The target was a bacterial YCII-related domain-containing protein.

Target sequence: MYFLVLLQLLPDAPADVPAHEPFIDSLIERHLVLLGGGFGSEPVDGVIGGYLLHVTDQAQAEAIVATDPYLTSGACTATITHWDLVGIDREAIDHDFD

Starting nanobody, numbered sequentially along the chain: QVQLQESGGGLVQAGGSLRLSCAASGNVDGIRFMGWYRQAPGKERELVASIFNSGSIDYADSVKGRFTISRDNAKNTVYLQMNSLKPEDTAVYYCAALHGEEHPYNPGQYTLTYYWGQGTQVTVSS

Here is the predicted structure of the unmutated complex.
């Protein structure tokens, strides 16, 4: 199953939030994430970015998001939405990400 | 919308024991898991133990075999039994609850939010 996770920045987010990349790297190594990204320099309606999980069920998705340093630091809330993945184009993926 | 009340911290000698309690109130039906985090001076907050609604339990490697998390569902309370305490266990311990709420207008969209207790000091003297 696939779950879209969007990270929404809280108004009182601390200035010293831990780096997000080690968390995402651990998911890649465990084959639990399909893709992730951010909205550059400015949030879009408070959303700073997100990632697409590849997991067994919503309980596993919630368990993973529970460990996200953006949540545990108090910087963000997260929305989780089931995503029915209907296709992927492997040829559109930049070789720099493989 | 969730309030967490911690108790049970204090000063203890190395090798001793403490039991922490955390009672949840407010919108408790949405709680997905509860757990304990700790933060020592100059360090990042770290997970110690968690218990999910499924009954699944996780521990940090540094506390496995010494700490036990348990839950009383009737009281919406979690406990952390801390045995064989070491000076490196000295920290402020925070109760945490991860709350999930379905969006009122977008079915299948859930918002996850952490709620935190005020923290309780645990000091282990050598």
């Amino acid at each position: 199953m696939y779950f879209l996770v969007l990270l929404q920045l809280l108004p009182d987010a601390p200035a010293d939030v831990p780096a997000h990349e080690p968390f995402i790297d651990s998911l890649i190594e465990r084959h639990l994430v399909l893709l992730g990204g951010g909205f550059g320099s400015e949030p879009v309606d408070g959303v700073i970015g997100g990632y697409l999980l590849h997991v067994t069920d919503q309980a596993q998705a919630e368990a993973i998001v529970a460990t996200d340093p953006y949540l545990t630091s108090g910087a963000c809330t997260a929305t989780i939405t089931h995503w029915d993945l209907v296709g992927i184009d492997r040829e559109a993926i930049d070789h720099d990400f493989d | 919308q969730v309030q967490l009340q911690e108790s049970g911290g204090g000063l203890v000698q190395a090798g001793g024991s403490l039991r922490l309690s955390c009672a949840a109130s407010g919108n408790v039906d949405g709680i997905r898991f509860m757990g304990w985090y700790r933060q020592a001076p100059g360090k990042e907050r770290e997970l110690v133990a968690s218990i999910f609604n499924s009954g699944s339990i996780d521990y940090a490697d540094s506390v496995k075999g010494r700490f036990t998390i348990s839950r009383d569902n009737a009281k919406n309370t979690v406990y952390l039994q801390m045995n064989s305490l070491k000076p490196e266990d000295t920290a402020v311990y925070y109760c945490a609850a991860l709350h999930g709420e379905e969006h009122p207008y977008n079915p299948g969209q859930y918002t996850l939010t952490y709620y935190w207790g005020q923290g309780t000091q645990v000091t282990v003297s050598s």

All structures and effects on binding described here were computed, not measured.

The first design combined p.Phe33His/p.Ser54Asp. In the binder's CDR1, Phe33 rested against target Ala66, while Ser54 in CDR2 had no lasting contact with the target. The pair was predicted to boost binding and became the parent, the design on which further substitutions were made. His33 only grazed Ala66 and Asp54 found no steady partner, so the contacts did not explain the gain, and neither substitution could be credited alone.

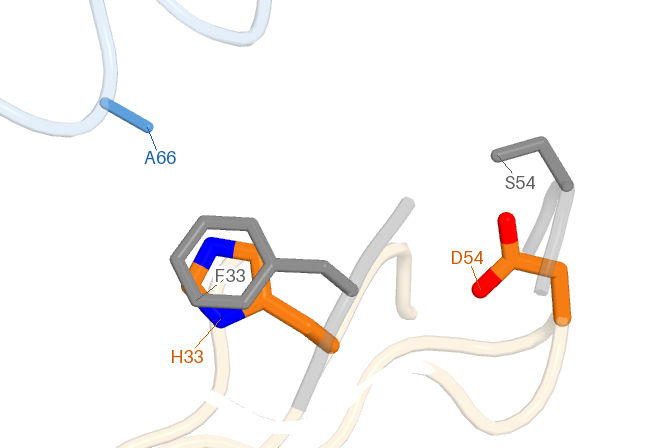
The p.Phe33His/p.Ser54Asp substitutions, with old side chains in gray, new ones in orange and target Ala66 in blue. Only one of the repeated predictions is pictured each time, with dashes for its possible hydrogen bonds; the text follows the consensus of the predictions, so the two can differ.

Two CDR3 residues changed in p.Thr111His/p.Tyr114Thr. Thr111 brushed target Thr77, Ala78 and Thr79. Tyr114 hydrogen-bonded to the backbone of target Ala66 and lay against the helical residues Ala66, Leu71 and Thr72. The result was a large predicted loss, and the parent was kept. The binder could no longer be placed reliably on the target. Removal of the well-packed tyrosine was a plausible cause, although this design could not separate the two changes.

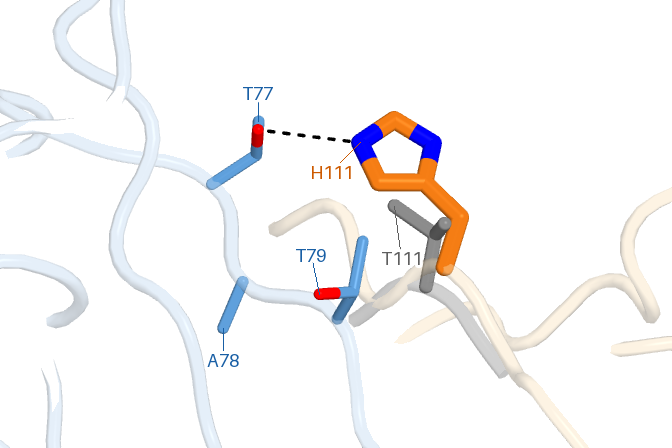
The p.Thr111His substitution beside target Thr77, Ala78 and Thr79.

The substitution p.Tyr110Arg replaced a CDR3 tyrosine that leaned on target Gln58 and formed a backbone-to-backbone hydrogen bond with target Ile80. It was predicted to be tolerated, without enough benefit to be carried forward. Arg110 kept both interactions and added a salt bridge to target Glu62, but binder Gln109 lost its hydrogen bond to target Thr81. These changes may have offset each other.

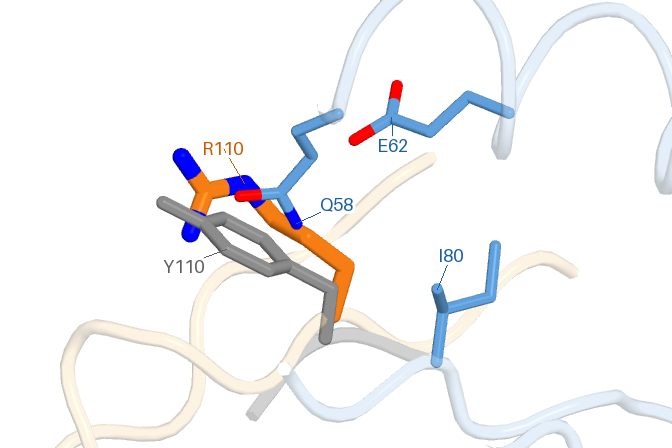
The p.Tyr110Arg substitution with target Gln58, Glu62 and Ile80.

With p.Tyr110Asn, the same ring against target Gln58 gave way to a small polar amide. Predicted binding was essentially unchanged, and the parent stayed. Asn110 lost the Gln58 contact but retained the backbone bond to target Ile80, suggesting that packing against Gln58 contributed little.

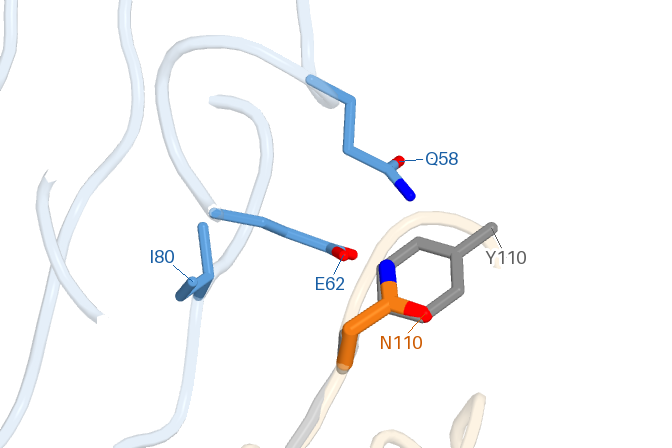
The p.Tyr110Asn substitution with target Gln58, Glu62 and Ile80.

Next, p.Tyr110Val exchanged that ring on target Gln58 for a short, branched hydrophobic group. The calculation favored this design, which became the parent. Val110 preserved the backbone bond and now packed against target Glu62 and Ile80. Valine suits extended backbones, so it probably supported pairing with the target strand while giving Ile80 a nonpolar neighbor.

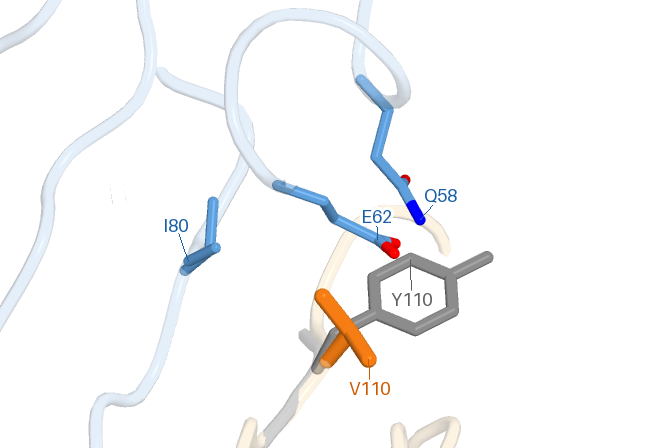
The p.Tyr110Val substitution with target Gln58, Glu62 and Ile80.

Near the start of CDR3, p.Leu98Ile altered a side chain that touched target Ala66. It was predicted to diminish binding and was dropped. Ile98 still reached Ala66, but Tyr37 in the binder's framework lost contact with target Thr72. Moving the branch point closer to the backbone may have disturbed the surrounding fit.

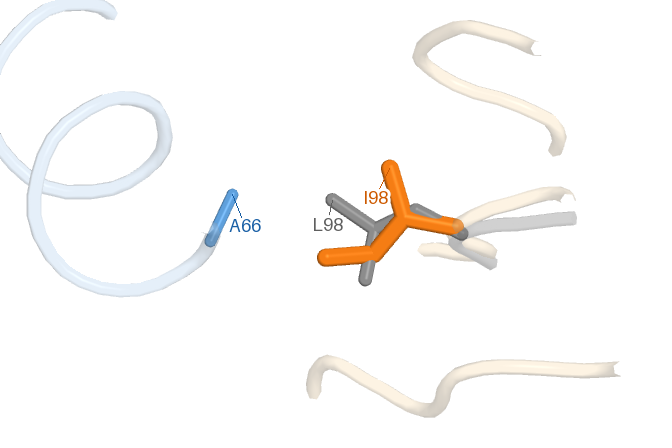
The p.Leu98Ile substitution beside target Ala66.

In p.Tyr114Lys, a flexible, charged chain replaced the ring lying across target Ala66, Leu71 and Thr72. This was predicted to be severely damaging, and the parent was retained. Lys114 kept the hydrogen bond to the Ala66 backbone and the contact with Thr72, but no longer packed against Ala66 or Leu71. Binder Tyr37 also lost its contact with target Thr72, and binder Gln109 its bond to target Thr81. Hydrogen bonding at position 114 was apparently insufficient without the ring's broad packing.

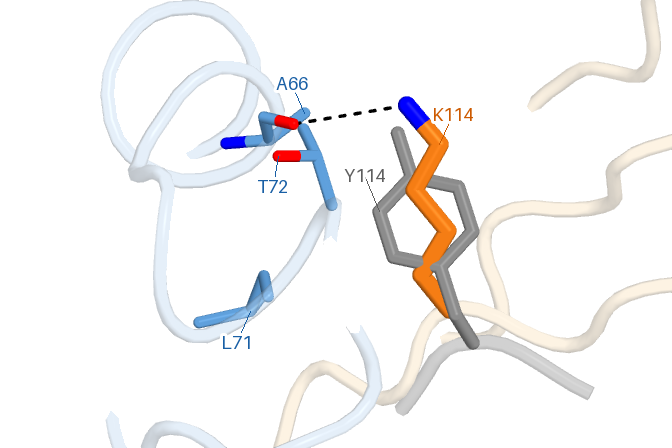
The p.Tyr114Lys substitution with target Ala66, Leu71 and Thr72.

The design p.Gln109His/p.Tyr114Glu changed that same tyrosine along with CDR3 Gln109, which touched target Thr79 and Thr81 and hydrogen-bonded to the latter. It was strongly disfavored by the calculation and was set aside. No dependable bound arrangement emerged. A carboxylate would probably suit the nonpolar surface of target Ala66 and Leu71 poorly, though His109 might also have contributed.

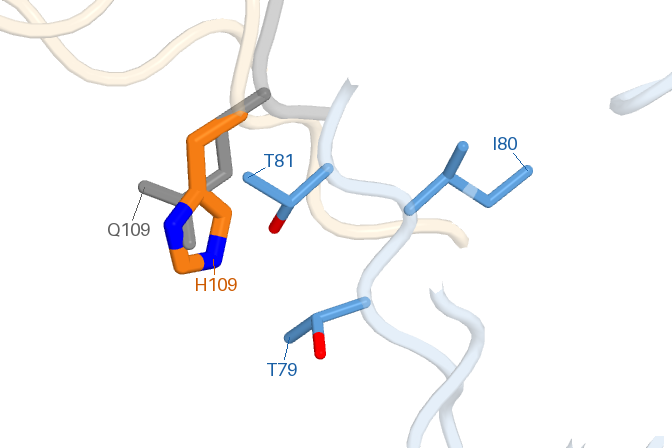
The p.Gln109His substitution beside target Thr79, Ile80 and Thr81.

The substitution p.Thr111Arg replaced a threonine that, in the current parent, hydrogen-bonded to target Thr79. Its predicted effect was neutral, so Thr111 remained. Arg111 hydrogen-bonded to target Gln8 and lay along target Thr77 and Thr79, while binder Leu112 and Thr113 gained hydrogen bonds to Thr77. The cost of ordering a long side chain and stripping water from polar groups may have cancelled these additions.

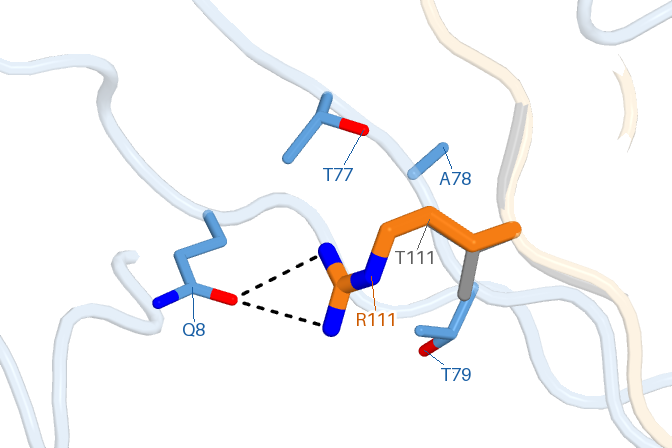
The p.Thr111Arg substitution with target Gln8, Thr77, Ala78 and Thr79.

With p.Tyr114Gly, the side chain covering target Ala66, Leu71 and Thr72 was removed altogether. A large predicted loss followed, leaving the parent in place. The binder's position became too uncertain for contacts to be assigned. Glycine could supply none of the ring's packing and may also have loosened the loop.

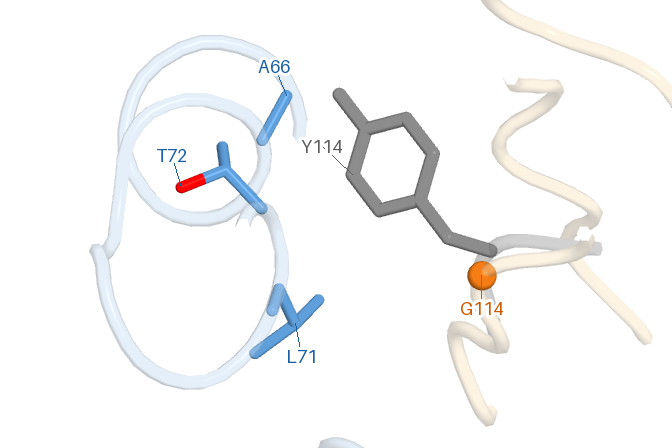
The p.Tyr114Gly substitution with target Ala66, Leu71 and Thr72.

The substitution p.Leu98Tyr put a hydroxyl-bearing ring in place of the leucine touching target Ala66. It was predicted to be advantageous and was carried forward. Tyr98 packed against target Glu62 and Ala66 and hydrogen-bonded to the backbone of both. Its reach and polar tip probably fitted this helix well enough to outweigh losses elsewhere: binder Gln109 no longer bonded to or packed against target Thr81, and binder Val110 lost contact with Glu62.

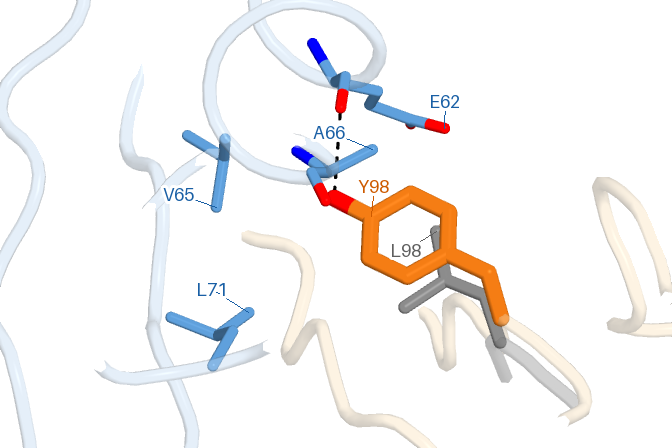
The p.Leu98Tyr substitution with target Glu62, Val65, Ala66 and Leu71.

In CDR2, p.Phe52Trp enlarged a residue that had no persistent target contact in this parent. The calculation showed no appreciable change, and Phe52 was kept. Trp52 did reach target Ala63 and Ala66, but touching these small side chains from there seemed to add little.

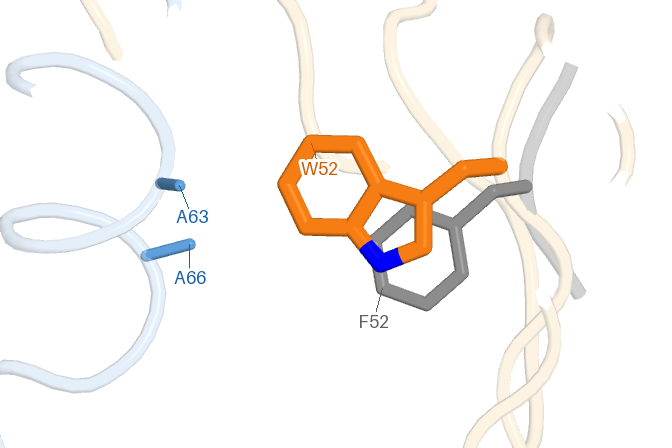
The p.Phe52Trp substitution beside target Ala63 and Ala66.

Two tyrosines changed in p.Tyr98Leu/p.Tyr114Trp. Tyr98 engaged target Glu62 and Ala66, and Tyr114 engaged target Ala66, Leu71 and Thr72. The combination was predicted to diminish binding sharply and was not adopted. Leu98 kept only its contact with Ala66, while Trp114 retained the hydrogen bond but stopped packing against that residue. Binder Gln109 and Val110 regained contacts, evidently without compensating. Reversing the earlier gain at position 98 probably explained part of the loss.

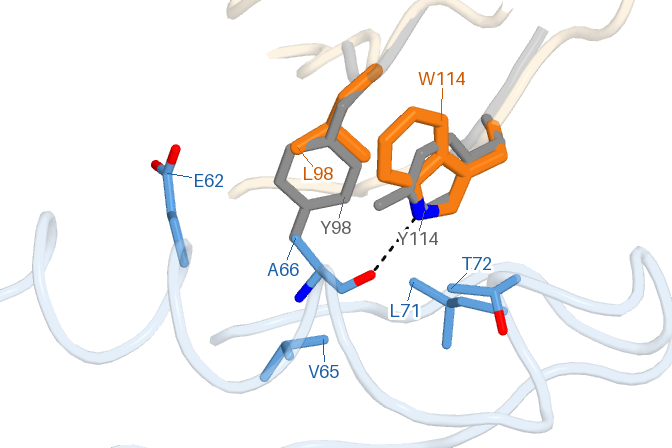
The p.Tyr98Leu/p.Tyr114Trp substitutions with target Glu62, Val65, Ala66, Leu71 and Thr72.

The design p.Asp29Ser/p.Phe52Trp altered one residue in CDR1 and one in CDR2, neither in steady contact with the target. It was predicted to be tolerated but no better, so the parent stood. Ser29 stayed unengaged, Trp52 again met target Ala63 and Ala66, and binder Gln109 picked up a contact with target Thr79. Since Trp52 alone had been neutral, the charge at position 29 appeared to matter little.

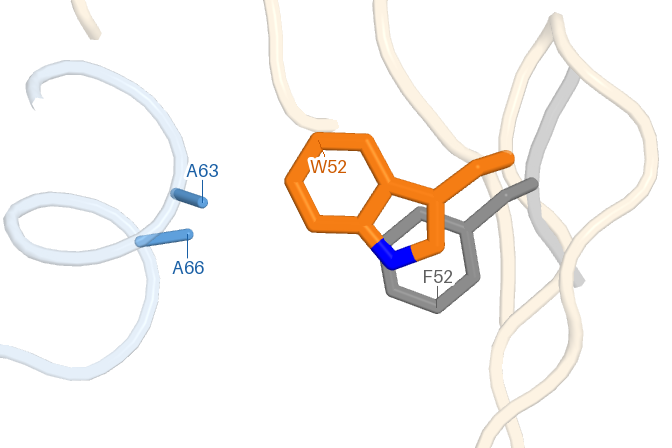
The p.Phe52Trp substitution from the paired design, beside target Ala63 and Ala66.

On its own, p.Tyr114Trp enlarged the ring on target Ala66, Leu71 and Thr72 while leaving binder Tyr98 intact. The calculation disfavored it, and Tyr114 stayed. Trp114 held the hydrogen bond and the contacts with Leu71 and Thr72 but lost its packing against Ala66, while binder Gln109 gained contact with target Thr79. The larger ring probably matched the surface less closely. The loss was milder than when Leu98 accompanied it, again supporting a contribution from Tyr98.

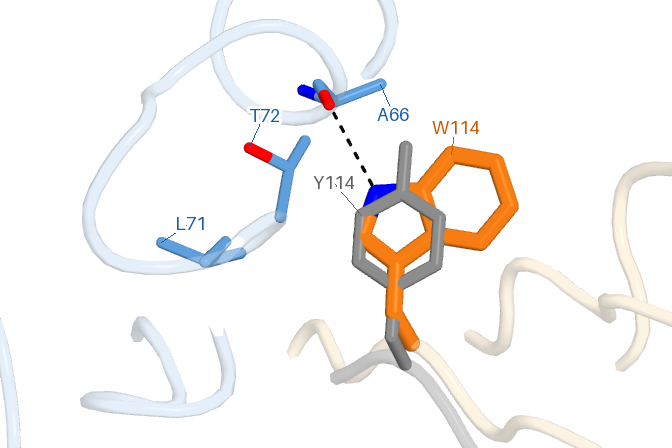
The p.Tyr114Trp substitution with target Ala66, Leu71 and Thr72.

In p.Val110Phe/p.Tyr114Gln, the valine against target Ile80 became aromatic, and the tyrosine across target Ala66, Leu71 and Thr72 became an amide. The predicted loss was large, and the parent was unchanged. No reliable model of the complex resulted. This matched the other replacements of Tyr114, although the share due to Phe110 remained unknown.

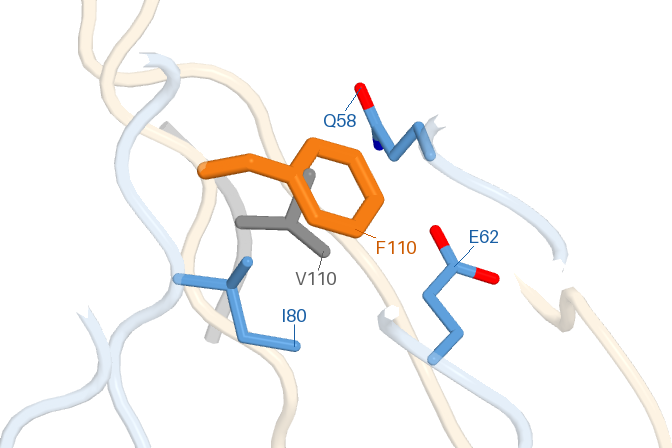
The p.Val110Phe substitution with target Gln58, Glu62 and Ile80.

The best design overall carried p.Phe33His/p.Ser54Asp/p.Leu98Tyr/p.Tyr110Val. It showed a large predicted gain over the starting nanobody, and its interface was modelled with confidence.

Its sequence: QVQLQESGGGLVQAGGSLRLSCAASGNVDGIRHMGWYRQAPGKERELVASIFNDGSIDYADSVKGRFTISRDNAKNTVYLQMNSLKPEDTAVYYCAAYHGEEHPYNPGQVTLTYYWGQGTQVTVSS

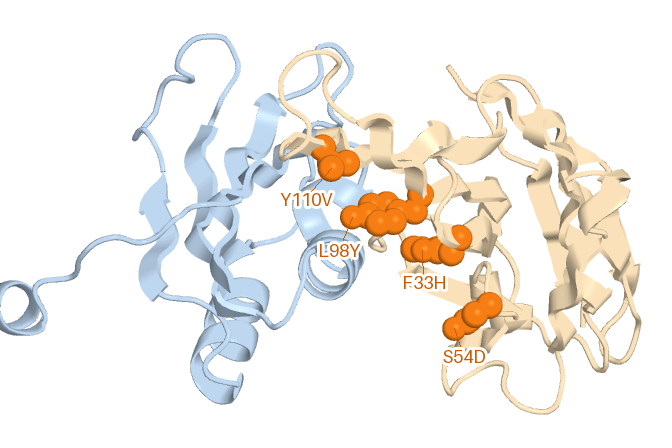
The whole final complex, with the target in pale blue, the binder in pale orange and side chains that differ from the start as orange spheres.

The predictions favored a binder whose CDR3 engaged both a strand and the helical surface of the target. Along the strand, binder Gly108, Val110 and Leu112 formed backbone hydrogen bonds with target His82, Ile80 and Ala78, respectively. A compact hydrophobic side chain did best at position 110, and Leu112 supplied nonpolar packing against target Glu62, Val65 and Ile80. On the helices, tyrosine was preferred at binder positions 98 and 114, each combining ring packing with hydrogen bonding to the target backbone. Around this core, binder Arg32 formed a salt bridge with target Glu62, binder Thr113 touched target Thr77, framework Tyr37 and Trp116 met target Thr72, and framework Glu44 met target Pro18. These supporting residues, like Gly108 and Leu112, were never varied.

The calculations argued most strongly against replacing Tyr114, even with tryptophan, and also against leucine or isoleucine in place of Tyr98. Extra contacts from arginine at 110 or 111, or tryptophan at 52, brought no clear predicted benefit. What the predictions favored was an intact strand pairing, a small branched hydrophobic residue at 110 and two closely fitting tyrosines around target Ala66.